# Reading a Nanobody Interface: Which Replacements Suit This Acetyltransferase?

The surface this binder covers is a mixed one: greasy side chains on neighbouring strands, lysines along one side, and a loop carrying acidic and histidine residues. The target is an N-acetyltransferase from *Pontibacter*, an enzyme of the family that transfers acetyl groups from acetyl-CoA. The binder is a nanobody, a single antibody domain that makes most of its contacts through three loops, CDR1 to CDR3. Everything here is computed, not measured: the complexes are models, and the effects on binding are predictions drawn from scoring them.

Target sequence: MEFLIRLATPQDMPWINAQYRTVQFQESELHHEIILLATNGGQPAGMGRLVKVSDEVLELGGMFVCEPYRGSGLARKLVKALLEKAGPKTIYCLPFAHLRAFYESCGFEPVADHASVPGKVLEKWTWCNQTYPDKTLLLTQQT

Starting binder sequence: EVQLVESGGGLVQAGGSLRLSCVASGIISDWEPIAWYRQPPGNERDWVATIFDKMTEYADSVKGRFTVSRDNAKNTLYLQMNSLEPEDTATYYCWDYDNMIWGQGTLVTVSS

Modelled complex:
Amino acid sequence: MEFLIRLATPQDMPWINAQYRTVQFQESELHHEIILLATNGGQPAGMGRLVKVSDEVLELGGMFVCEPYRGSGLARKLVKALLEKAGPKTIYCLPFAHLRAFYESCGFEPVADHASVPGKVLEKWTWCNQTYPDKTLLLTQQT
Amino acid sequence: EVQLVESGGGLVQAGGSLRLSCVASGIISDWEPIAWYRQPPGNERDWVATIFDKMTEYADSVKGRFTVSRDNAKNTLYLQMNSLEPEDTATYYCWDYDNMIWGQGTLVTVSS
Repeated sequence: MEFLIRLATPQDMPWINAQYRTVQFQESELHHEIILLATNGGQPAGMGRLVKVSDEVLELGGMFVCEPYRGSGLARKLVKALLEKAGPKTIYCLPFAHLRAFYESCGFEPVADHASVPGKVLEKWTWCNQTYPDKTLLLTQQT
Repeated sequence: EVQLVESGGGLVQAGGSLRLSCVASGIISDWEPIAWYRQPPGNERDWVATIFDKMTEYADSVKGRFTVSRDNAKNTLYLQMNSLEPEDTATYYCWDYDNMIWGQGTLVTVSS
């Protein structure tokens, strides 16, 4: 399998948000967000996003891999591509607890001091833990 | 406050070329996706092209004919339009996804 990773366009958004609805993720818009879409032979295979929290802070999330491509290493390729586009910003991610080892292997670590976390990130983290049955972690990476 | 001003529109014969400019009044970062849209007479605005950092994407109808580029020293986005067709007739707008602002538009008319 060979994946091509590209920037999502307005024409991709109906498909992207249809997938996010199936997993009960917040839908994306192309303002204040960058979405990378992976394709295999021209067909969508997965995506992930960077959401702008502030000029210096991003949230990495929205990780979705289509079932035929699960276990192929695509999620790691997408996280790597997203981290490259993030540049020198502080990055948070809010994964379910069972994904801790995966995100830590991508360079994320638990937040040491919750007082330093932007309010928007804490609000989303609280919302995730109120909304989803699985525990949501709060991880960070400085690049 | 960021403002966008398009220019370079005009009348051109089919098969011709035209370069549009979109100048930002404030500093815009490389992390900021900027797009070209167009509104044909009597129709909705249609997405044309997006640039983010070094990534570019194009609508199928313009792929291979149009090129978007960016000159950060001038805070300017360009749309090079080649092999123009009458169907390219529209008011062309730039759109800043981060600041959620449109420019005023520049009219392109392609005569047959």

Residues are numbered sequentially along each chain as shown. In the starting model, the binder's W31 (CDR1) lies against the target's I34, L50, K52, L58 and K89. F52 and M55 (CDR2) cover L7 and K85, among others, while D53 pairs its charge with K85. E57, also in CDR2, contacts R6, L7 and T9. In CDR3, Y97 touches L30, D98 forms a salt bridge with K52, and M100 meets H31. The framework's W47 rests on T9, P10 and Q11.

Each design below changes the baseline, meaning the best design so far. The baseline moves only when a design is predicted to beat it.

## 1. Y97V

Y97V, in CDR3: keep or toss, binding-wise?

Toss; predicted binding worsens by a large margin. In the baseline, Y97 packs against the target's L30. With valine, the model no longer settles on a dependable placement of the binder, so no new contact can be read. Valine is smaller and lacks the aromatic ring, which probably leaves L30 less well covered. The starting design remains the baseline.

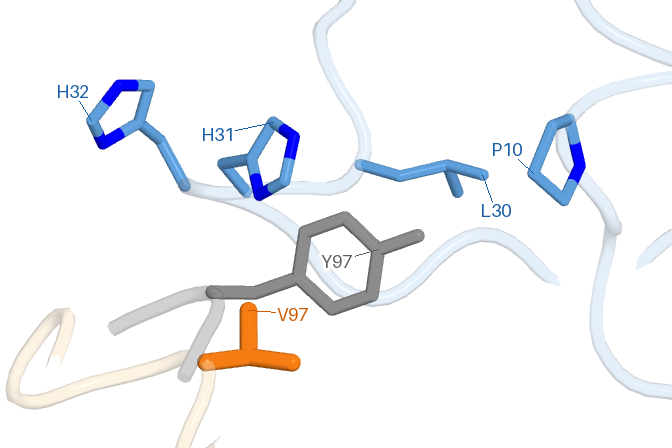
Y97V in close-up, with the old side chain gray, the new one orange, and the target's P10, L30, H31 and H32 blue. These views use one predicted model apiece and draw its polar contacts as dashes; the text goes by what most predictions agree on, which may be fewer bonds.

## 2. A59V

Is A59V, at the end of CDR2, likely to be harmful to binding?

No, it is predicted to be beneficial. A59 sits at the rim of the interface, making only marginal contact with the target's Q11, and V59 does no more. The one recorded change is nearby: the binder's T50 now packs on L7. Valine is bulkier than alanine and may help the loop indirectly, but the contacts explain little of the gain. A59V is carried forward.

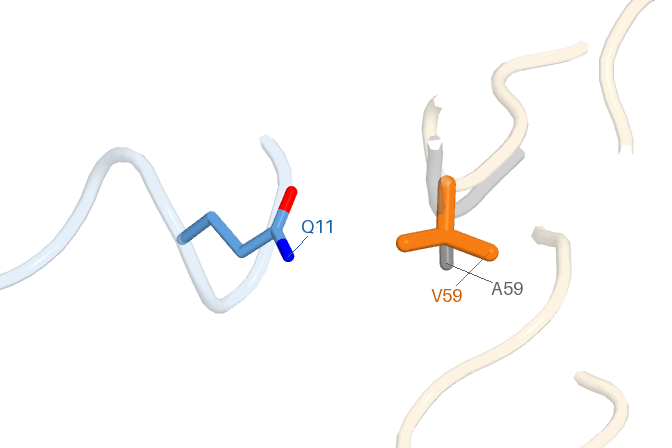
A59V in close-up, with the target's Q11.

## 3. E57L

Would you be so kind as to tell me whether the E57L variant is predicted to bind more tightly or more loosely than the baseline?

Far more loosely, unfortunately. E57, in CDR2, lies against the target's R6, L7 and T9. Leucine might seem a natural partner for L7, yet the modelled complex loses any trustworthy arrangement. Leucine carries no charge, so a likely cost is the loss of a negative group beside the positive R6. The baseline keeps E57.

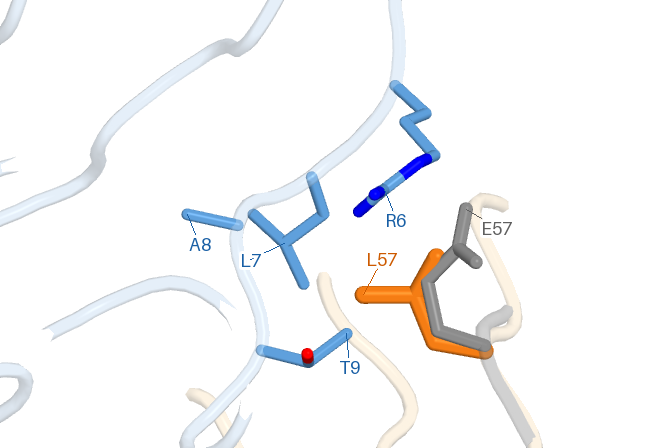
E57L, laid onto the earlier design's pose, with the target's R6, L7, A8 and T9.

## 4. P33L

P33L, in CDR1: keep or toss?

Toss; binding is predicted to be much worse. P33 packs on the target's I34, a hydrophobic strand residue. Leucine is hydrophobic too, but the model offers no reliable interface for it. Since greasiness is preserved, the trouble may lie in leucine's different size and its greater backbone freedom compared with proline. The baseline is unchanged.

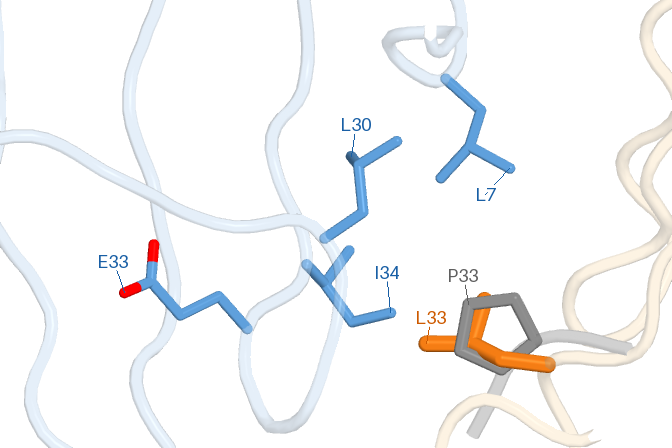
P33L, laid onto the earlier design's pose, with the target's L7, L30, E33 and I34.

## 5. Y97L

Is Y97L likely to be harmful to binding?

Yes, and the predicted harm is large. Here the interface can still be read: L97 touches the target's L30 and H31, just as Y97 does in the current baseline. The differences lie elsewhere. The binder's W31 gives up K52, and D98 loses its backbone hydrogen bond to H32, while M100 gains contact with H32. Leucine matches the contacts but not the aromatic ring, whose loss probably matters. The replacement is dropped.

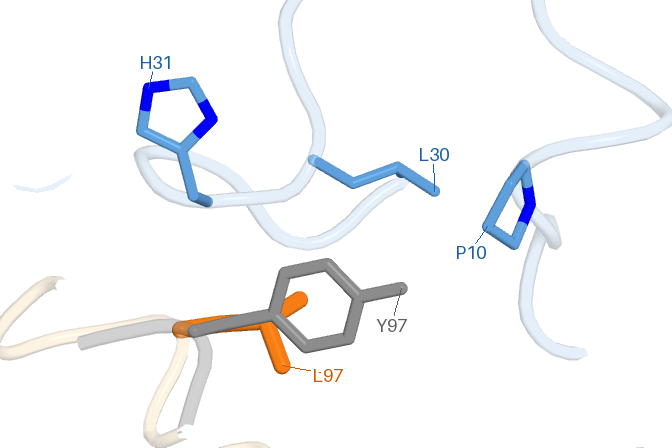
Y97L in close-up, with the target's P10, L30 and H31.

## 6. E57I

Would the E57I variant hold the target more tightly or more loosely than the baseline, according to the predictions?

Much more loosely. E57 still contacts R6, L7 and T9 in the baseline; with isoleucine, the model finds no convincing way to seat the binder. Like leucine, isoleucine offers bulk and greasiness but no negative charge, so the same inference about R6 applies. E57 stays.

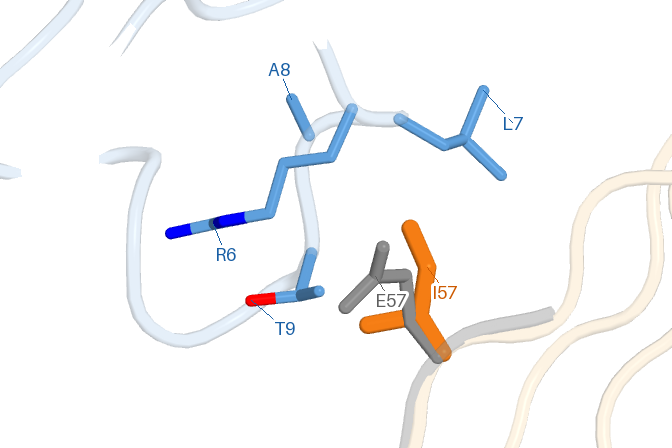
E57I, laid onto the earlier design's pose, with the target's R6, L7, A8 and T9.

## 7. Y97F

Y97F: keep or toss, binding-wise?

Either; predicted binding is about the same. F97 still packs on the target's L30. Its contact with H31 becomes a hydrogen bond made by the binder's backbone. Neighbouring D98 gains a backbone hydrogen bond to H31 and contact with H32, while W31 loses K52. Phenylalanine differs from tyrosine by lacking the hydroxyl, so that group appears to matter little, whereas the ring is kept. With no predicted gain, Y97 remains in the baseline.

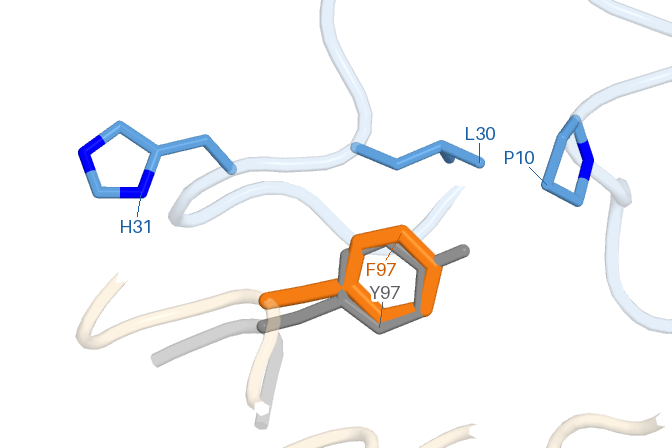
Y97F in close-up, with the target's P10, L30 and H31.

## 8. T50I

Is T50I, in CDR2, likely to be harmful?

No, likely beneficial. T50 packs on the target's L7, a contact that appeared once A59V was in place, and I50 packs there as well. Isoleucine is larger and more hydrophobic than threonine, which plausibly suits a leucine neighbour better. In CDR3, Y97 exchanges its packing on H31 for a backbone hydrogen bond to the same residue. T50I joins A59V in the baseline.

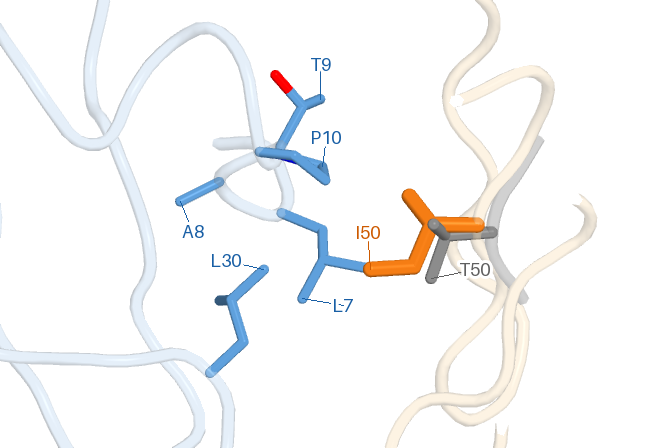
T50I in close-up, with the target's L7, A8, T9, P10 and L30.

## 9. E57R

Might I ask whether the E57R variant is expected to bind more tightly or more loosely than the baseline?

A great deal more loosely. E57 sits on R6, L7 and T9, and arginine there leaves the modelled interface unresolved. This replacement goes beyond removing a negative charge: it puts a positive one near the target's positive R6, where repulsion is likely. The baseline keeps its glutamate.

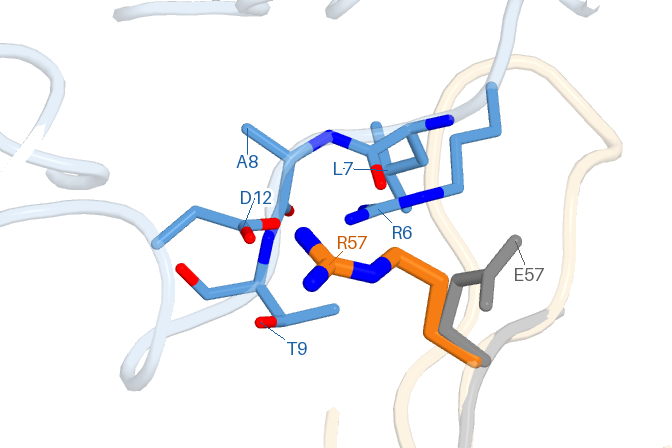
E57R, laid onto the earlier design's pose, with the target's R6, L7, A8, T9 and D12.

## 10. Y97V

Y97V returns, now alongside V59 and I50: keep or toss?

Toss; binding is again predicted to worsen, though the drop is plain rather than large. This time the interface is readable. V97 keeps both the packing on the target's L30 and the backbone hydrogen bond to H31. D98 gains contact with H32 and a side-chain hydrogen bond to that residue's backbone, while W31 loses K52. The contacts at position 97 look unchanged, so they do not account for the result; the missing aromatic ring is the likeliest reason. Y97 stays.

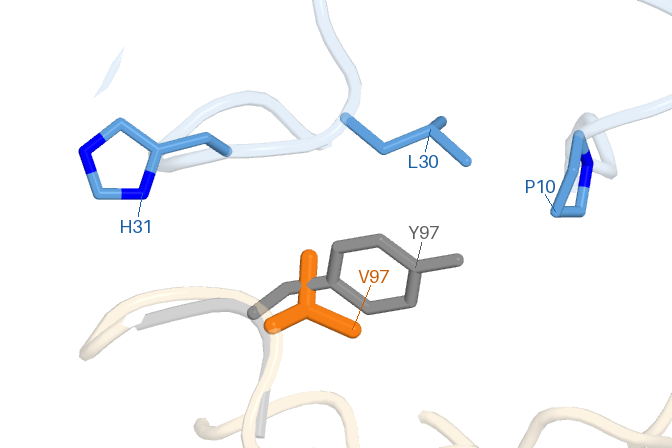
Y97V in the later baseline, with the target's P10, L30 and H31.

## 11. D98P

Is D98P, in CDR3, likely to be harmful to binding?

Yes, severely so by prediction. D98 forms a salt bridge with the target's K52 and a hydrogen bond with H32. Proline has no charge and cannot replace that salt bridge, and the model yields no interface worth trusting. The lost charge pairing is a probable cause. D98 is retained.

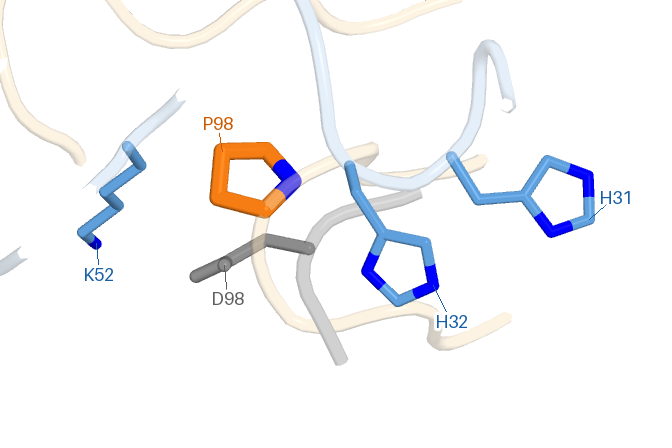
D98P in close-up, with the target's H31, H32 and K52.

## 12. E57M

Does the E57M variant bind more tightly or more loosely than the baseline, as far as the modelling can tell?

Far more loosely, it predicts. Methionine is long and flexible, so it comes nearer to glutamate's shape than the branched residues do. Even so, the contacts of E57 with R6, L7 and T9 give way to a model without a credible pose. Methionine is uncharged, which again points to the negative charge as the feature worth having near R6. The baseline stands.

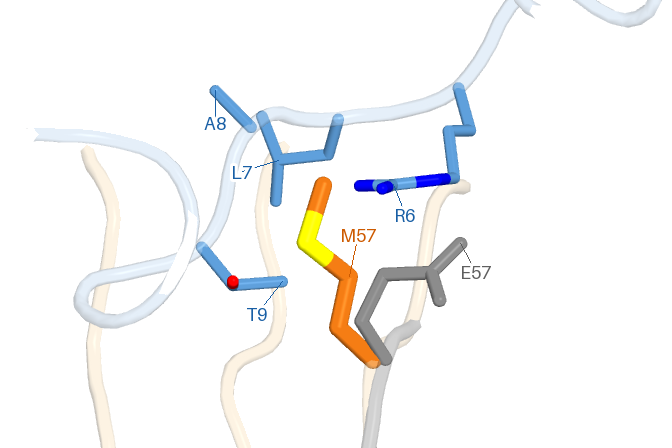
E57M, laid onto the earlier design's pose, with the target's R6, L7, A8 and T9.

## 13. F52I

F52I, in CDR2: keep or toss?

Toss; predicted binding worsens. F52 spans the target's L7, I34 and K85, whereas I52 reaches only L7. The surroundings shift too: W31 gains E33 but loses K89, P33 loses I34, and I50 trades L7 for P10, while M55 picks up I34. Isoleucine is hydrophobic but smaller and not aromatic, so it probably covers this patch less fully. F52 remains.

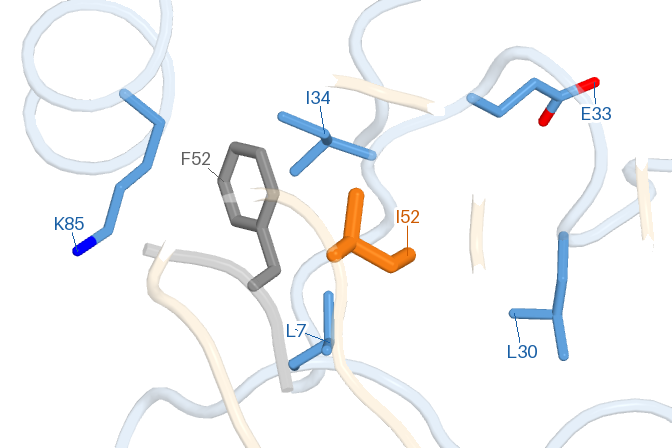
F52I in close-up, with the target's L7, L30, E33, I34 and K85.

## 14. W31I

Is W31I, in CDR1, likely to be harmful?

Yes, with a large predicted loss. W31 packs on five target residues: I34, L50, K52, L58 and K89. With isoleucine, no dependable interface emerges. Isoleucine is hydrophobic but much smaller than tryptophan, and it probably cannot cover so broad a patch. The baseline keeps W31.

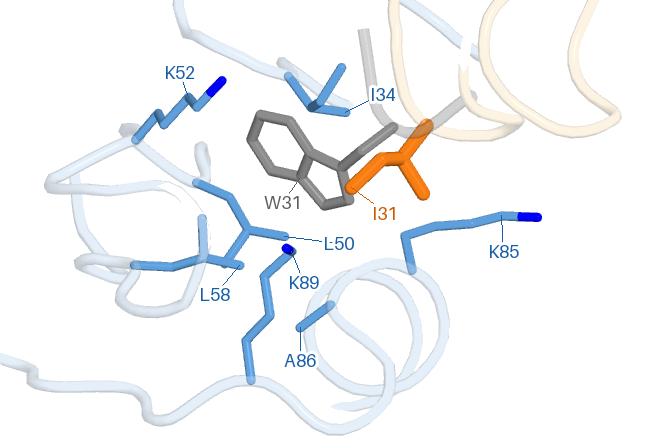
W31I, laid onto the earlier design's pose, with the target's I34, L50, K52, L58, K85, A86 and K89.

## 15. M100R

Would you kindly say whether the M100R variant, changed in CDR3, is predicted to bind more tightly or more loosely than the baseline?

More tightly. M100 packs on the target's H31; R100 keeps that contact and adds a salt bridge with E29. D98 also gains contact with H32 and a side-chain hydrogen bond to its backbone, while P33 loses I34. The new pairing of opposite charges is the likely source of the improvement. M100R is carried forward.

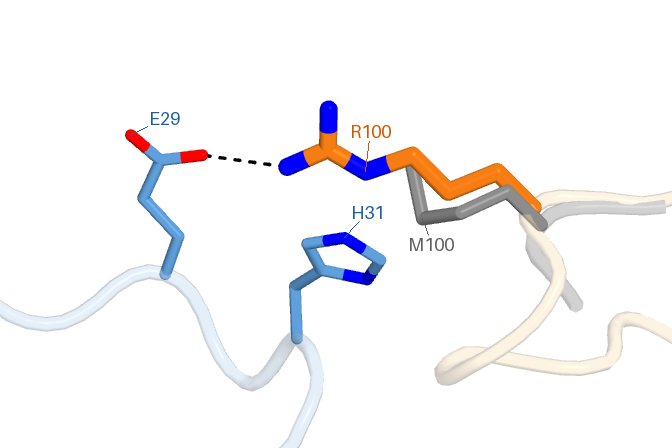
M100R in close-up, with the target's E29 and H31.

## The design that comes out ahead

The best design overall carries A59V, T50I and M100R, and is predicted to bind far better than the starting one.

Final binder sequence: EVQLVESGGGLVQAGGSLRLSCVASGIISDWEPIAWYRQPPGNERDWVAIIFDKMTEYVDSVKGRFTVSRDNAKNTLYLQMNSLEPEDTATYYCWDYDNRIWGQGTLVTVSS

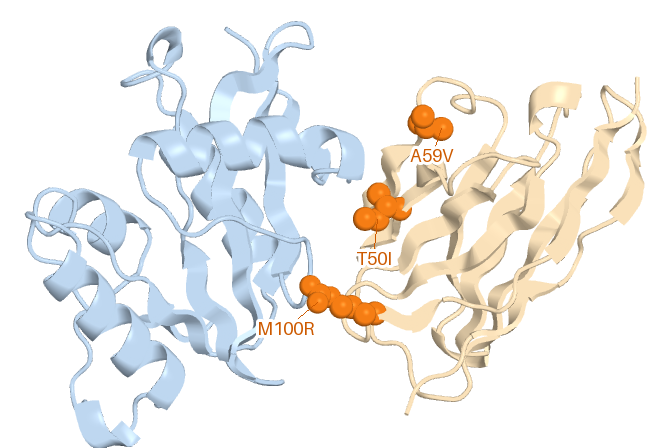
The whole final complex, target pale blue and binder pale orange, with the side chains that differ from the start as orange spheres.

## What this target wants from a binder

The predictions favor a broad aromatic residue at 31, against I34, L50, L58 and the neighbouring lysines, and another aromatic at 52, over L7, I34 and K85. Isoleucine falls short at both. Position 97, beside L30 and H31, also favors a ring: tyrosine and phenylalanine come out about equal, while valine and leucine do worse.

Charge should follow the target's own. Glutamate at 57, near R6, outperforms leucine, isoleucine, methionine and arginine, so both greasy and positive replacements are best avoided there. Aspartate at 98 pairs with K52, and proline is a poor substitute. D53, never varied, pairs with K85 in the model. Arginine at 100 suits E29.

Near L7, a hydrophobic side chain at 50 is favored over threonine. Valine at 59 helps too, for reasons the contacts leave mostly open. Proline at 33 is preferred to leucine, the only alternative tried, although its contact with I34 is absent from the final model. The broader caution is that adding greasiness is not enough: what counts is whether size, ring and charge match the target residue opposite. All of this remains prediction until binding is measured.